The target was Fe2+ transport system protein A (FeoA) from Rhodospirillales, a small protein associated with bacterial uptake of ferrous iron. The binder was a 76-residue minibinder.

Target sequence: MIDDCNDCCGDTKNDKTLADLKAGEQSTIICISGDDSLKRRLSSMGVVKGTQISLDRKAPLGDPRAYELMGYKLSLRQAEAKQIVIEG

Starting binder sequence: SGGLDIIEKKDSLIIKLTEENAKAVDDDVLEKVKKKIKRAIKKGKSIEIDVDYDTDEKAEKILKSIIDAIKEANEQ

This is the structural model for those sequences.
């Protein structure tokens, strides 16, 4: 039985991050690699391990970019997205 | 309302949350925002949240409350 866990980053430093997601591409969050304040902030946004997230197909190519979660879209800065490890 | 920046478009409701505008949010403002969210979801609009703060405890609490309201409205 696993509750919320945003700090379960193991051997993932060479893995794909949310910043690498392509427009319309969907993935699942593995962990957050930033400090505790970033983890708390992202948790308040619903950005936690196990969350499915995609890059909005209509999102601008700039910074920040809009990501889709279940029920809402959320803008994230590229610096933040680089610290969100995803599958793939 | 006098707090959050809210932009209502044809297909979306955009809520901009900053450290500065979070300071102006009280219970009355928050309830008005939740009503707008519920109404927008009932109309089939997407909810977009533009988060522009680094670390702010009040903004974090406001954002969590907004997301909870979105989830609750989608269960309707």
């Amino acid at each position: 039985m696993i509750d919320d866990c945003n700090d379960c980053c193991g051997d993932t430093k060479n893995d794909k991050t949310l910043a690498d997601l392509k427009a319309g591409e969907q993935s699942t969050i593995i962990c957050i690699s930033g400090d505790d304040s970033l983890k708390r902030r992202l948790s308040s946004m619903g950005v936690v391990k196990g969350t499915q997230i995609s890059l909005d197909r209509k999102a601008p190519l700039g910074d920040p970019r809009a990501y889709e979660l279940m029920g809402y879209k959320l803008s994230l800065r590229q610096a933040e997205a680089k610290q969100i490890v995803i599958e793939g | 309302s006098g707090g959050l920046d809210i932009i209502e478009k044809k297909d979306s409701l955009i809520i901009k949350l900053t450290e500065e505008n979070a300071k102006a949010v009280d219970d009355d403002v928050l309830e008005k925002v939740k009503k707008k969210i519920k109404r927008a979801i009932k109309k089939g609009k997407s909810i977009e949240i533009d988060v522009d703060y680094d670390t702010d405890e009040k903004a974090e609490k406001i954002l969590k409350s907004i997301i909870d309201a979105i989830k609750e409205a989608n269960e309707q």

The site on the target comprised a helical face bearing R40, R41, S44 and M45, a strand running from Y72 to S75, and the nearby R77 and E80. The binder approached it with its third strand, its third helix and the loop between them. All structures and outcomes below reflect how a computational model saw the interface, and none came from an experiment. In each round, a script mutated the best design so far, called the incumbent, and the variant was compared with it.

## Round 1: I49Q

Binder I49, on the third strand, formed backbone-to-backbone hydrogen bonds with target K73 and S75. Replacing it with glutamine was predicted to destabilize the complex severely, and the starting design remained the incumbent.

The variant could not be placed reliably on the target. Glutamine offers the same backbone groups as isoleucine, so the side chain was the likely cause. A polar amide may have been a poor substitute for a hydrophobic, β-branched residue that favors strand geometry.

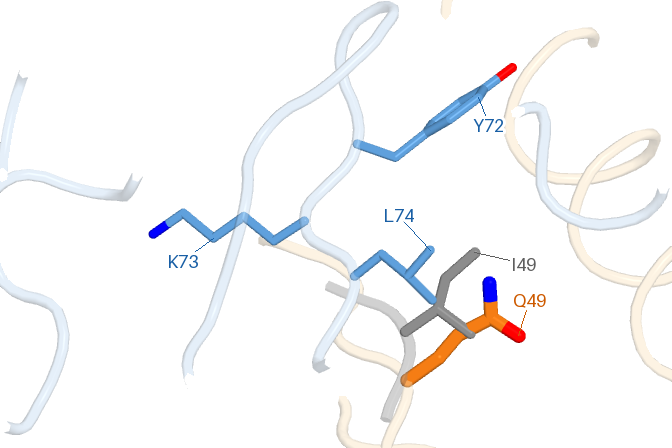
The I49Q mutation near target Y72, K73 and L74, with the old side chain in gray, the new one in orange and target residues in blue. These views use one predicted model apiece and draw its polar contacts as dashes; the text follows the consensus of the predictions, so the two can differ.

## Round 2: I49N

The same binder isoleucine, paired through its backbone with target K73 and S75, was changed to asparagine. A large loss of binding was predicted, and the mutation was discarded.

Again no dependable binding geometry emerged. Shortening the amide side chain did not help, which suggested that the difficulty lay in polarity or weak strand preference more than in length.

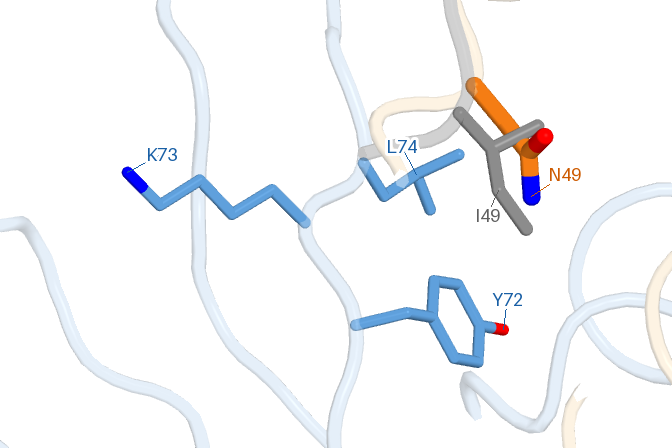
The I49N mutation beside target Y72, K73 and L74.

## Round 3: D54N

In the binder loop, D54 made a salt bridge with target R77 and a backbone hydrogen bond with target R41. Its conversion to asparagine was predicted to diminish binding, so the aspartate stayed.

N54 only grazed R41, and the salt bridge was gone. Because asparagine is close to aspartate in size and shape, the comparison pointed to negative charge as the useful property next to these arginines.

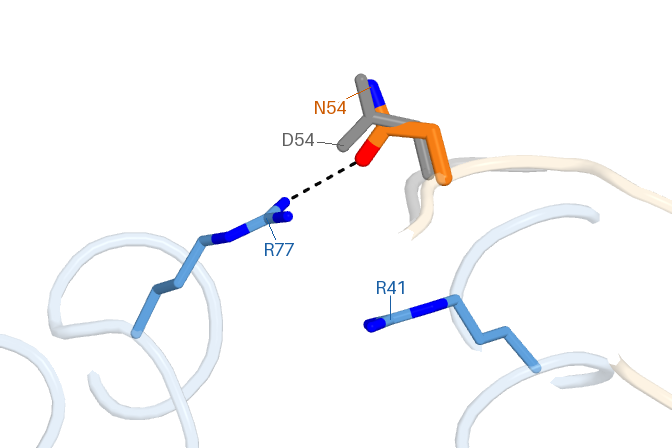
The D54N mutation with target R41 and R77.

## Round 4: E60Y

Binder E60, on the third helix, rested against target S44 and was mutated to tyrosine. The complex was predicted to be less stable as a result, and the incumbent was unchanged.

Y60 still lay against S44, while binder D50 picked up a contact with target S75. These contacts did not explain the decline, although the rigid ring evidently found no additional partner in return for its bulk.

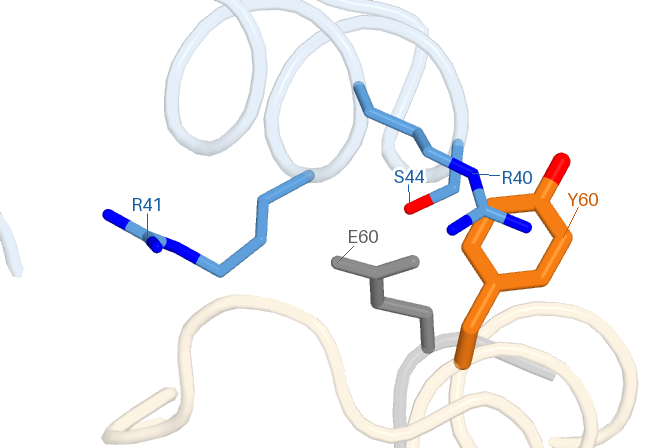
The E60Y mutation facing target R40, R41 and S44.

## Round 5: E48L

On the binder's third strand, E48 lay against target K73. Leucine in its place was predicted to boost binding, and the E48L variant became the incumbent.

L48 kept the K73 contact and also reached target P60, L61 and L74, while binder I14 came to touch target L61. The glutamate had formed no salt bridge with K73, so its charge was probably contributing little. Leucine appeared better suited to a surface made of nonpolar residues and the aliphatic stem of a lysine.

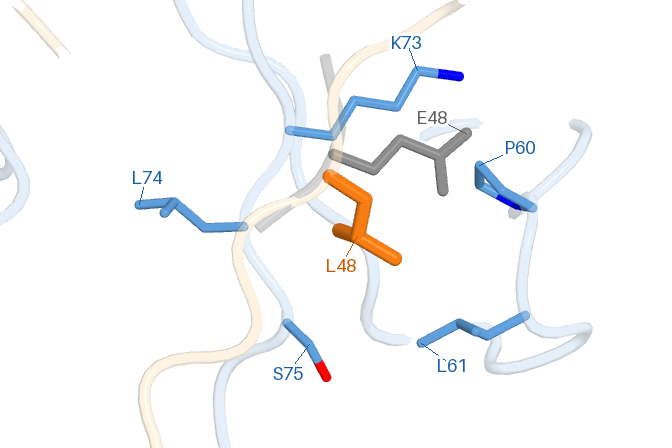
The E48L mutation among target P60, L61, K73, L74 and S75.

## Round 6: V51F and D52F

Two adjacent binder residues became phenylalanine: strand residue V51, which touched target M45, and loop residue D52, which formed a salt bridge with target R77. Together the mutations were predicted to destabilize the complex, and neither was kept.

F51 contacted target M45, L74, L76 and E80, whereas F52 had no persistent partner. Binder I14 and L48 both lost touch with target L61. The missing salt bridge or a shift forced by the larger residue at 51 may have outweighed the added packing, but the two effects could not be separated.

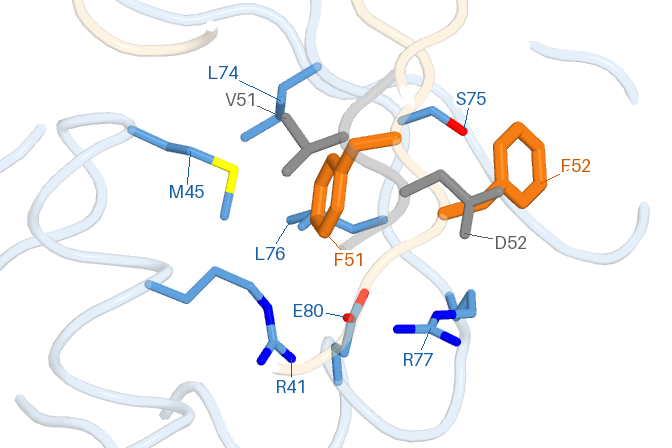
The V51F and D52F mutations with target R41, M45, L74, S75, L76, R77 and E80.

## Round 7: E60H and I67Y

On the binder's third helix, E60, which touched target S44, became histidine, and I67, which sat against target M45 and Y72, became tyrosine. Predicted binding was diminished, leaving the E48L design as the incumbent.

H60 contacted target R40 instead of S44, and Y67 kept the partners of the isoleucine. Binder D54 exchanged its salt bridge with target R77 for one with R41, binder E57 paired with target R40, and the contacts to target L61 disappeared. This rearrangement suggested that one or both rings had nudged the binder into a less favorable position.

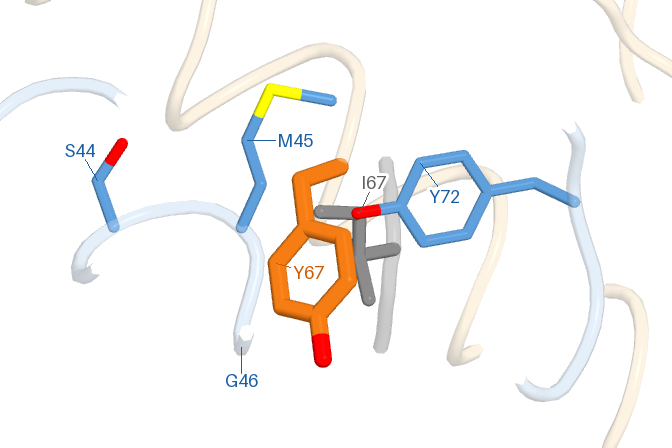
The I67Y mutation near target S44, M45, G46 and Y72.

## Round 8: I47V and I49R

Binder I47 and I49 both hydrogen-bonded through their backbones to target K73, and I49 also to S75. They were replaced with valine and arginine, respectively. The pair was predicted to destabilize the complex greatly and was dropped.

No credible docked arrangement was obtained. Valine is a conservative replacement in a strand, and polar residues at 49 had already produced this behavior by themselves. Arginine was therefore the likelier cause, although I47V was not tested alone.

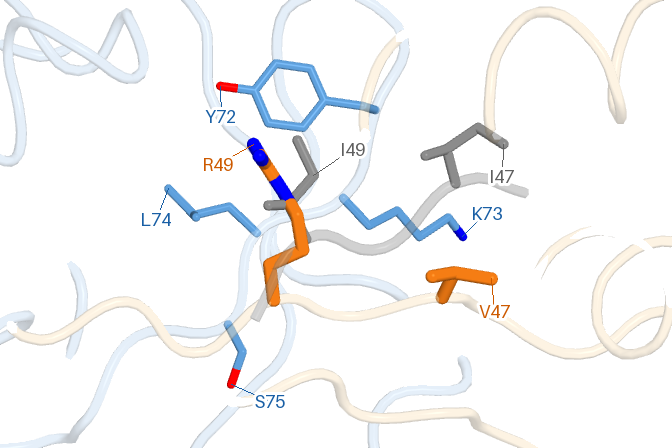
The I49R and I47V mutations alongside target Y72, K73, L74 and S75.

## Round 9: S12E and E60M

S12, on the binder's second strand, lightly brushed target P60, and binder E60 lay against target S44. The first was changed to glutamate and the second to methionine. This combination was predicted to stabilize the complex, and both mutations joined E48L in the new incumbent.

E12 formed a salt bridge with target K73, despite sitting near the like charge of target D56. M60 touched target R41 as well as S44. Binder V51 gained a backbone hydrogen bond to target S75, and the contacts to target L61 were lost. A flexible methionine may have followed the arginine stem better than the rings tried earlier, but the new salt bridge could equally have accounted for the gain.

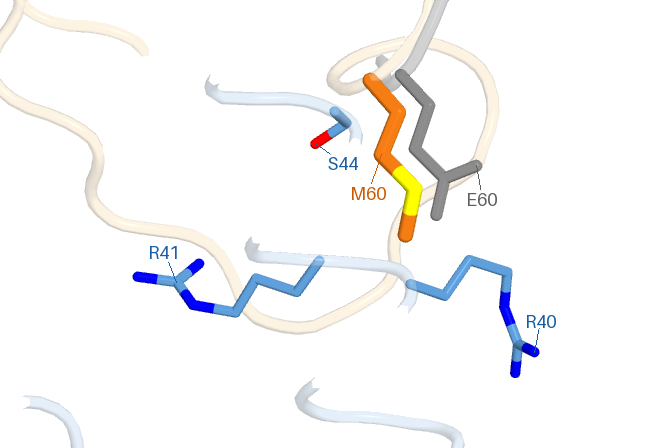
The E60M mutation with target R40, R41 and S44.

## Round 10: S46G and D50H

Both mutations fell on the binder's third strand, where S46 made only marginal contact with target K73 and D50 hydrogen-bonded to target S75. With glycine at 46 and histidine at 50, the variant was predicted to bind less well, and it was set aside.

G46 had no lasting contact with the target. H50 preserved the hydrogen bond to S75, but the backbone bond from binder V51 to that serine was lost. Glycine may have loosened the strand, or the larger histidine may have disturbed its alignment.

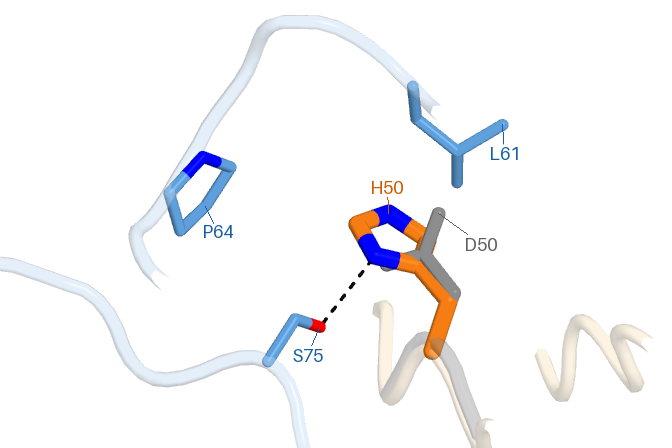
The D50H mutation near target L61, P64 and S75.

## Round 11: L63I and K64R

In the binder's third helix, L63 leaned on target M45, and K64 just reached target S44. They became isoleucine and arginine, respectively. A boost in binding was predicted, and the incumbent now carried these mutations along with S12E, E48L and E60M.

The new side chains kept the same partners as the old, and the differences appeared elsewhere. Binder I49 gained packing against target Y72, T55 against target R41, and M60 against target R40, while binder D52 gave up its salt bridge with target R77. A subtle reseating of the helix may have improved the overall fit, though neither mutation could be credited individually.

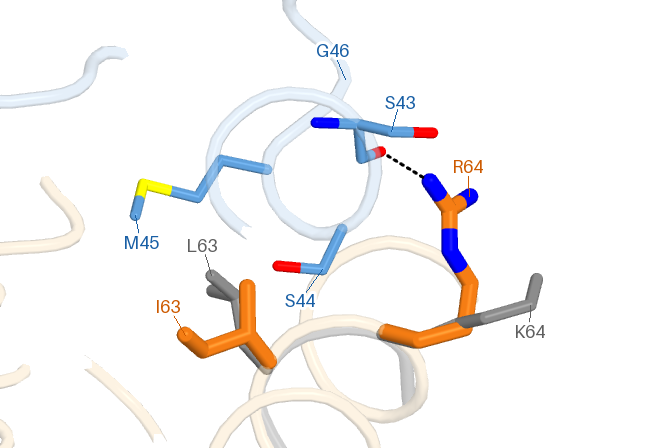
The L63I and K64R mutations beside target S43, S44, M45 and G46.

## Round 12: D54Y and M60K

By this stage binder D54 formed salt bridges with target R41 and R77 while lying near the like-charged target E80, and binder M60 spanned target R40, R41 and S44. Tyrosine was introduced at 54 and lysine at 60. The changes were predicted to diminish binding sharply, and the incumbent stood.

Y54 made no consistent contact, K60 retained only S44, and a salt bridge between binder E57 and target R40 vanished. Removing an acid and adding a base probably both worked against this arginine-rich surface, in keeping with the result for D54N.

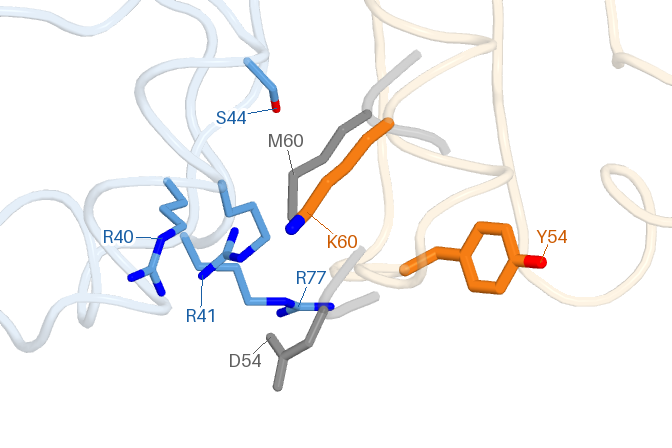
The M60K and D54Y mutations with target R40, R41, S44 and R77.

## Round 13: I70L

Binder I70, farther along the third helix, lay against target Y72 and was exchanged for its isomer, leucine. The prediction was a strongly destabilized complex, so isoleucine was retained.

L70 still touched Y72. Elsewhere, binder E57 lost its salt bridge with target R40, and binder D54 moved away from target E80. These differences did not readily explain so large an effect. The particular shape of isoleucine may have mattered for seating the helix, since hydrophobicity alone was not enough.

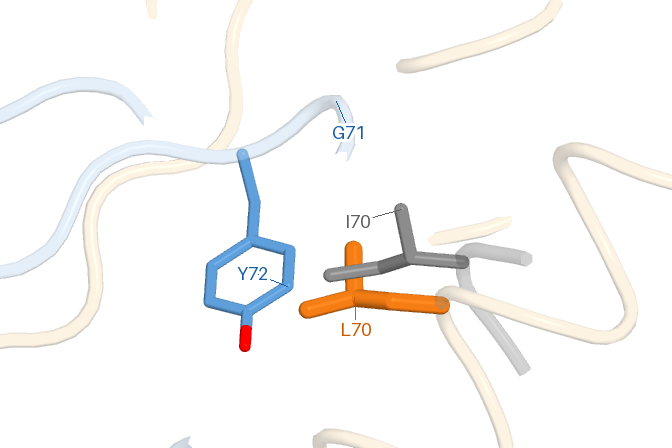
The I70L mutation next to target G71 and Y72.

## Round 14: V51A

In the incumbent, binder strand residue V51 had only a glancing contact with target S75. Trimming it to alanine was predicted to leave binding essentially unchanged, and the mutation was not adopted.

A51 made a backbone hydrogen bond with target R41. In the adjoining binder loop, D52 recovered its salt bridge with target R77, and Y53 touched target R41 and hydrogen-bonded to S44. Binder T55 lost its contact with R41, and D54 drew away from target E80. The loop seemed to have traded one set of interactions for another of similar value.

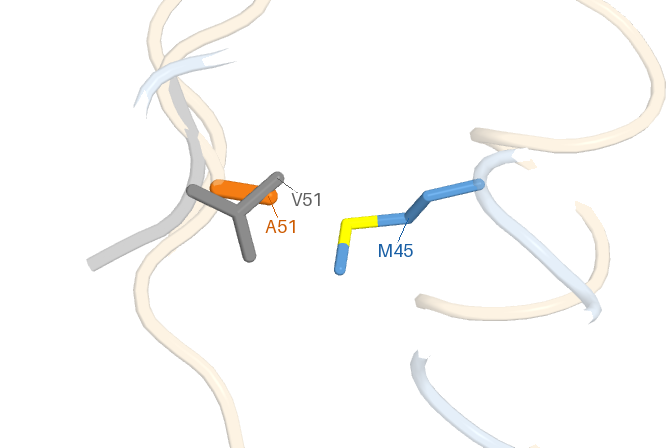
The V51A mutation near target M45.

## Round 15: L48V and E57R

Binder L48, which covered target K73 and L74, became valine, and binder helix residue E57, which formed a salt bridge with target R40, became arginine. The variant was predicted to form a less stable complex and did not replace the incumbent.

V48 reached only K73, and R57 had no stable partner. A new salt bridge between binder D11 and target K58 did not make up the difference. Both the shorter reach at 48 and the charge reversal opposite R40 were plausible causes.

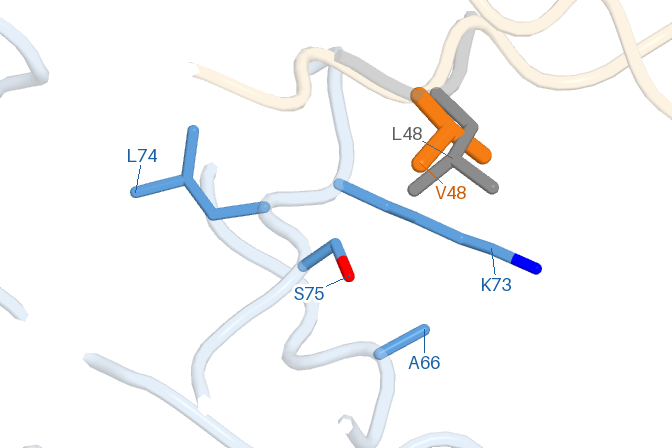
The L48V mutation with target A66, K73, L74 and S75.

## Round 16: Y53L and I70E

Binder loop residue Y53 scarcely contacted target R77, while binder I70 rested on target Y72. They were mutated to leucine and glutamate, respectively. Binding was predicted to diminish substantially, and both mutations were discarded.

L53 packed against target L42, M45 and E80 and made a backbone hydrogen bond with R41, and E70 remained against Y72. However, the binder lost its T55 contact with target R41 and its E57 salt bridge with target R40, and binder D52 replaced D54 near the like charge of target E80. Given the sensitivity to I70L, the loss of isoleucine was a reasonable suspect, but the contribution of Y53L remained unknown.

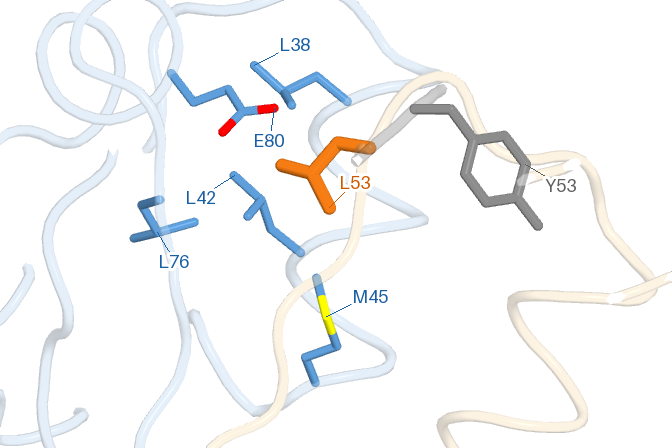
The Y53L mutation with target L38, L42, M45, L76 and E80, with the old binder laid onto the new pose.

## Round 17: I49H and E57A

In addition to its backbone bonds with target K73 and S75, binder I49 now packed against target Y72 and L74. It was changed to histidine, and binder E57, the salt-bridge partner of target R40, to alanine. Severe destabilization of the complex was predicted, and the incumbent was kept.

The binder had no well-defined position on the target, as with every other polar replacement at 49. Histidine probably could not supply the nonpolar packing that supported the strand pairing. Any separate cost of E57A could not be judged.

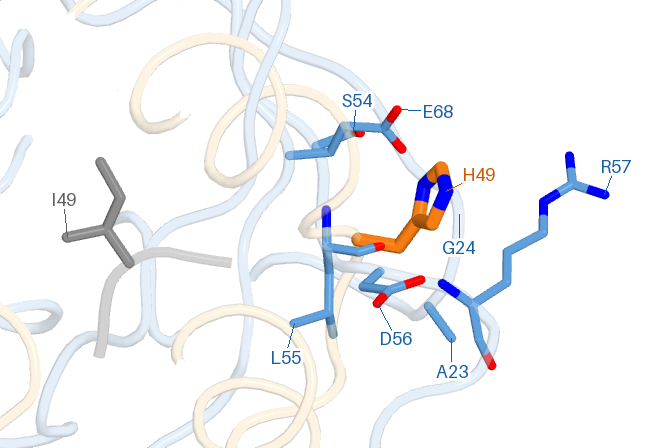
The I49H mutation with target A23, G24, S54, L55, D56, R57 and E68, with the variant laid onto the earlier design's pose.

## Round 18: M60L and I67V

On the binder's third helix, M60 contacted target R40, R41 and S44, and I67 contacted target M45 and Y72. Leucine at 60 and valine at 67 were together predicted to diminish binding, and they were not carried forward.

L60 no longer reached S44, and V67 no longer reached M45. Binder I49 also lost target L74, although binder S46 gained packing against target K73 and I63 against target S44. The shorter side chains probably filled the interface less completely, with the share of each unresolved.

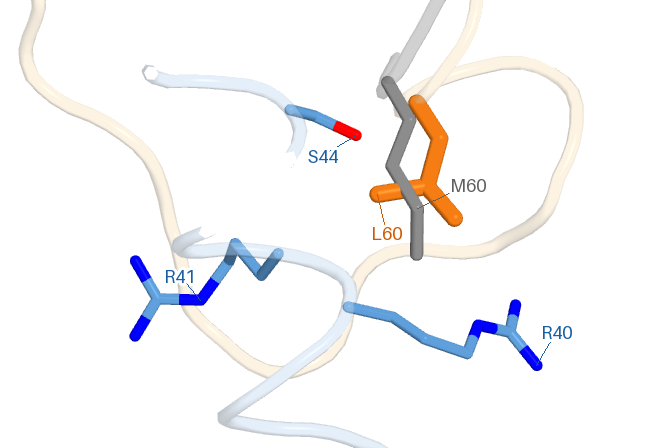
The M60L mutation facing target R40, R41 and S44.

## The resulting design

The best design overall was the incumbent established in round 11, carrying S12E, E48L, E60M, L63I and K64R. It was predicted to bind far better than the starting design, and its interface was modelled with confidence.

Final binder sequence: SGGLDIIEKKDELIIKLTEENAKAVDDDVLEKVKKKIKRAIKKGKSILIDVDYDTDEKAMKIIRSIIDAIKEANEQ

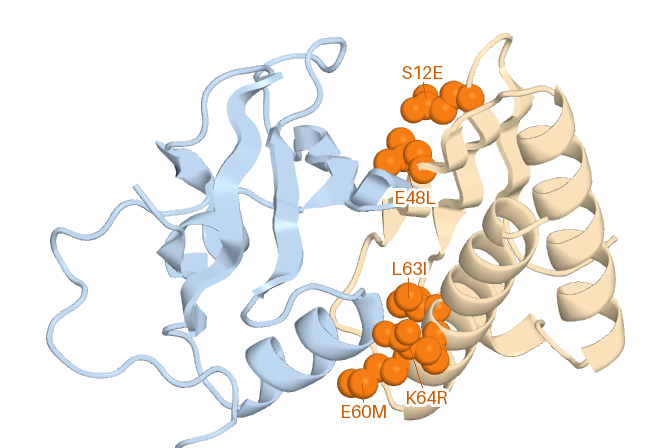
The whole final complex, with the target in pale blue, the binder in pale orange and the side chains that differ from the start as orange spheres.

Along the target strand, the predictions favored backbone pairing from binder I47 and I49 to target K73 and S75, supported by nonpolar side chains. These were isoleucine at 49 against target Y72 and L74, and leucine at 48 against target K73 and L74. Over target M45 and Y72, the preferred helix presented isoleucines at 63, 67 and 70, with a long, flexible methionine at 60 lying across target R40, R41 and S44. Around this core, the predictions favored acidic residues opposite the target's basic ones: D54 for R41 and R77, E57 for R40, and E12 for K73. The evidence was most direct for binder positions 48, 49, 54 and 70, where single mutations isolated the effect, while position 51 tolerated alanine.

The predictions argued most strongly against polar or charged residues at binder position 49 and against replacing I70, even with leucine. They also disfavored neutralizing D54 or placing tyrosine at 60. On the weaker evidence of paired mutations, they discouraged positive charge facing the target arginines, aromatic bulk at 51, 52 or 67, and shorter side chains at 48, 60 or 67.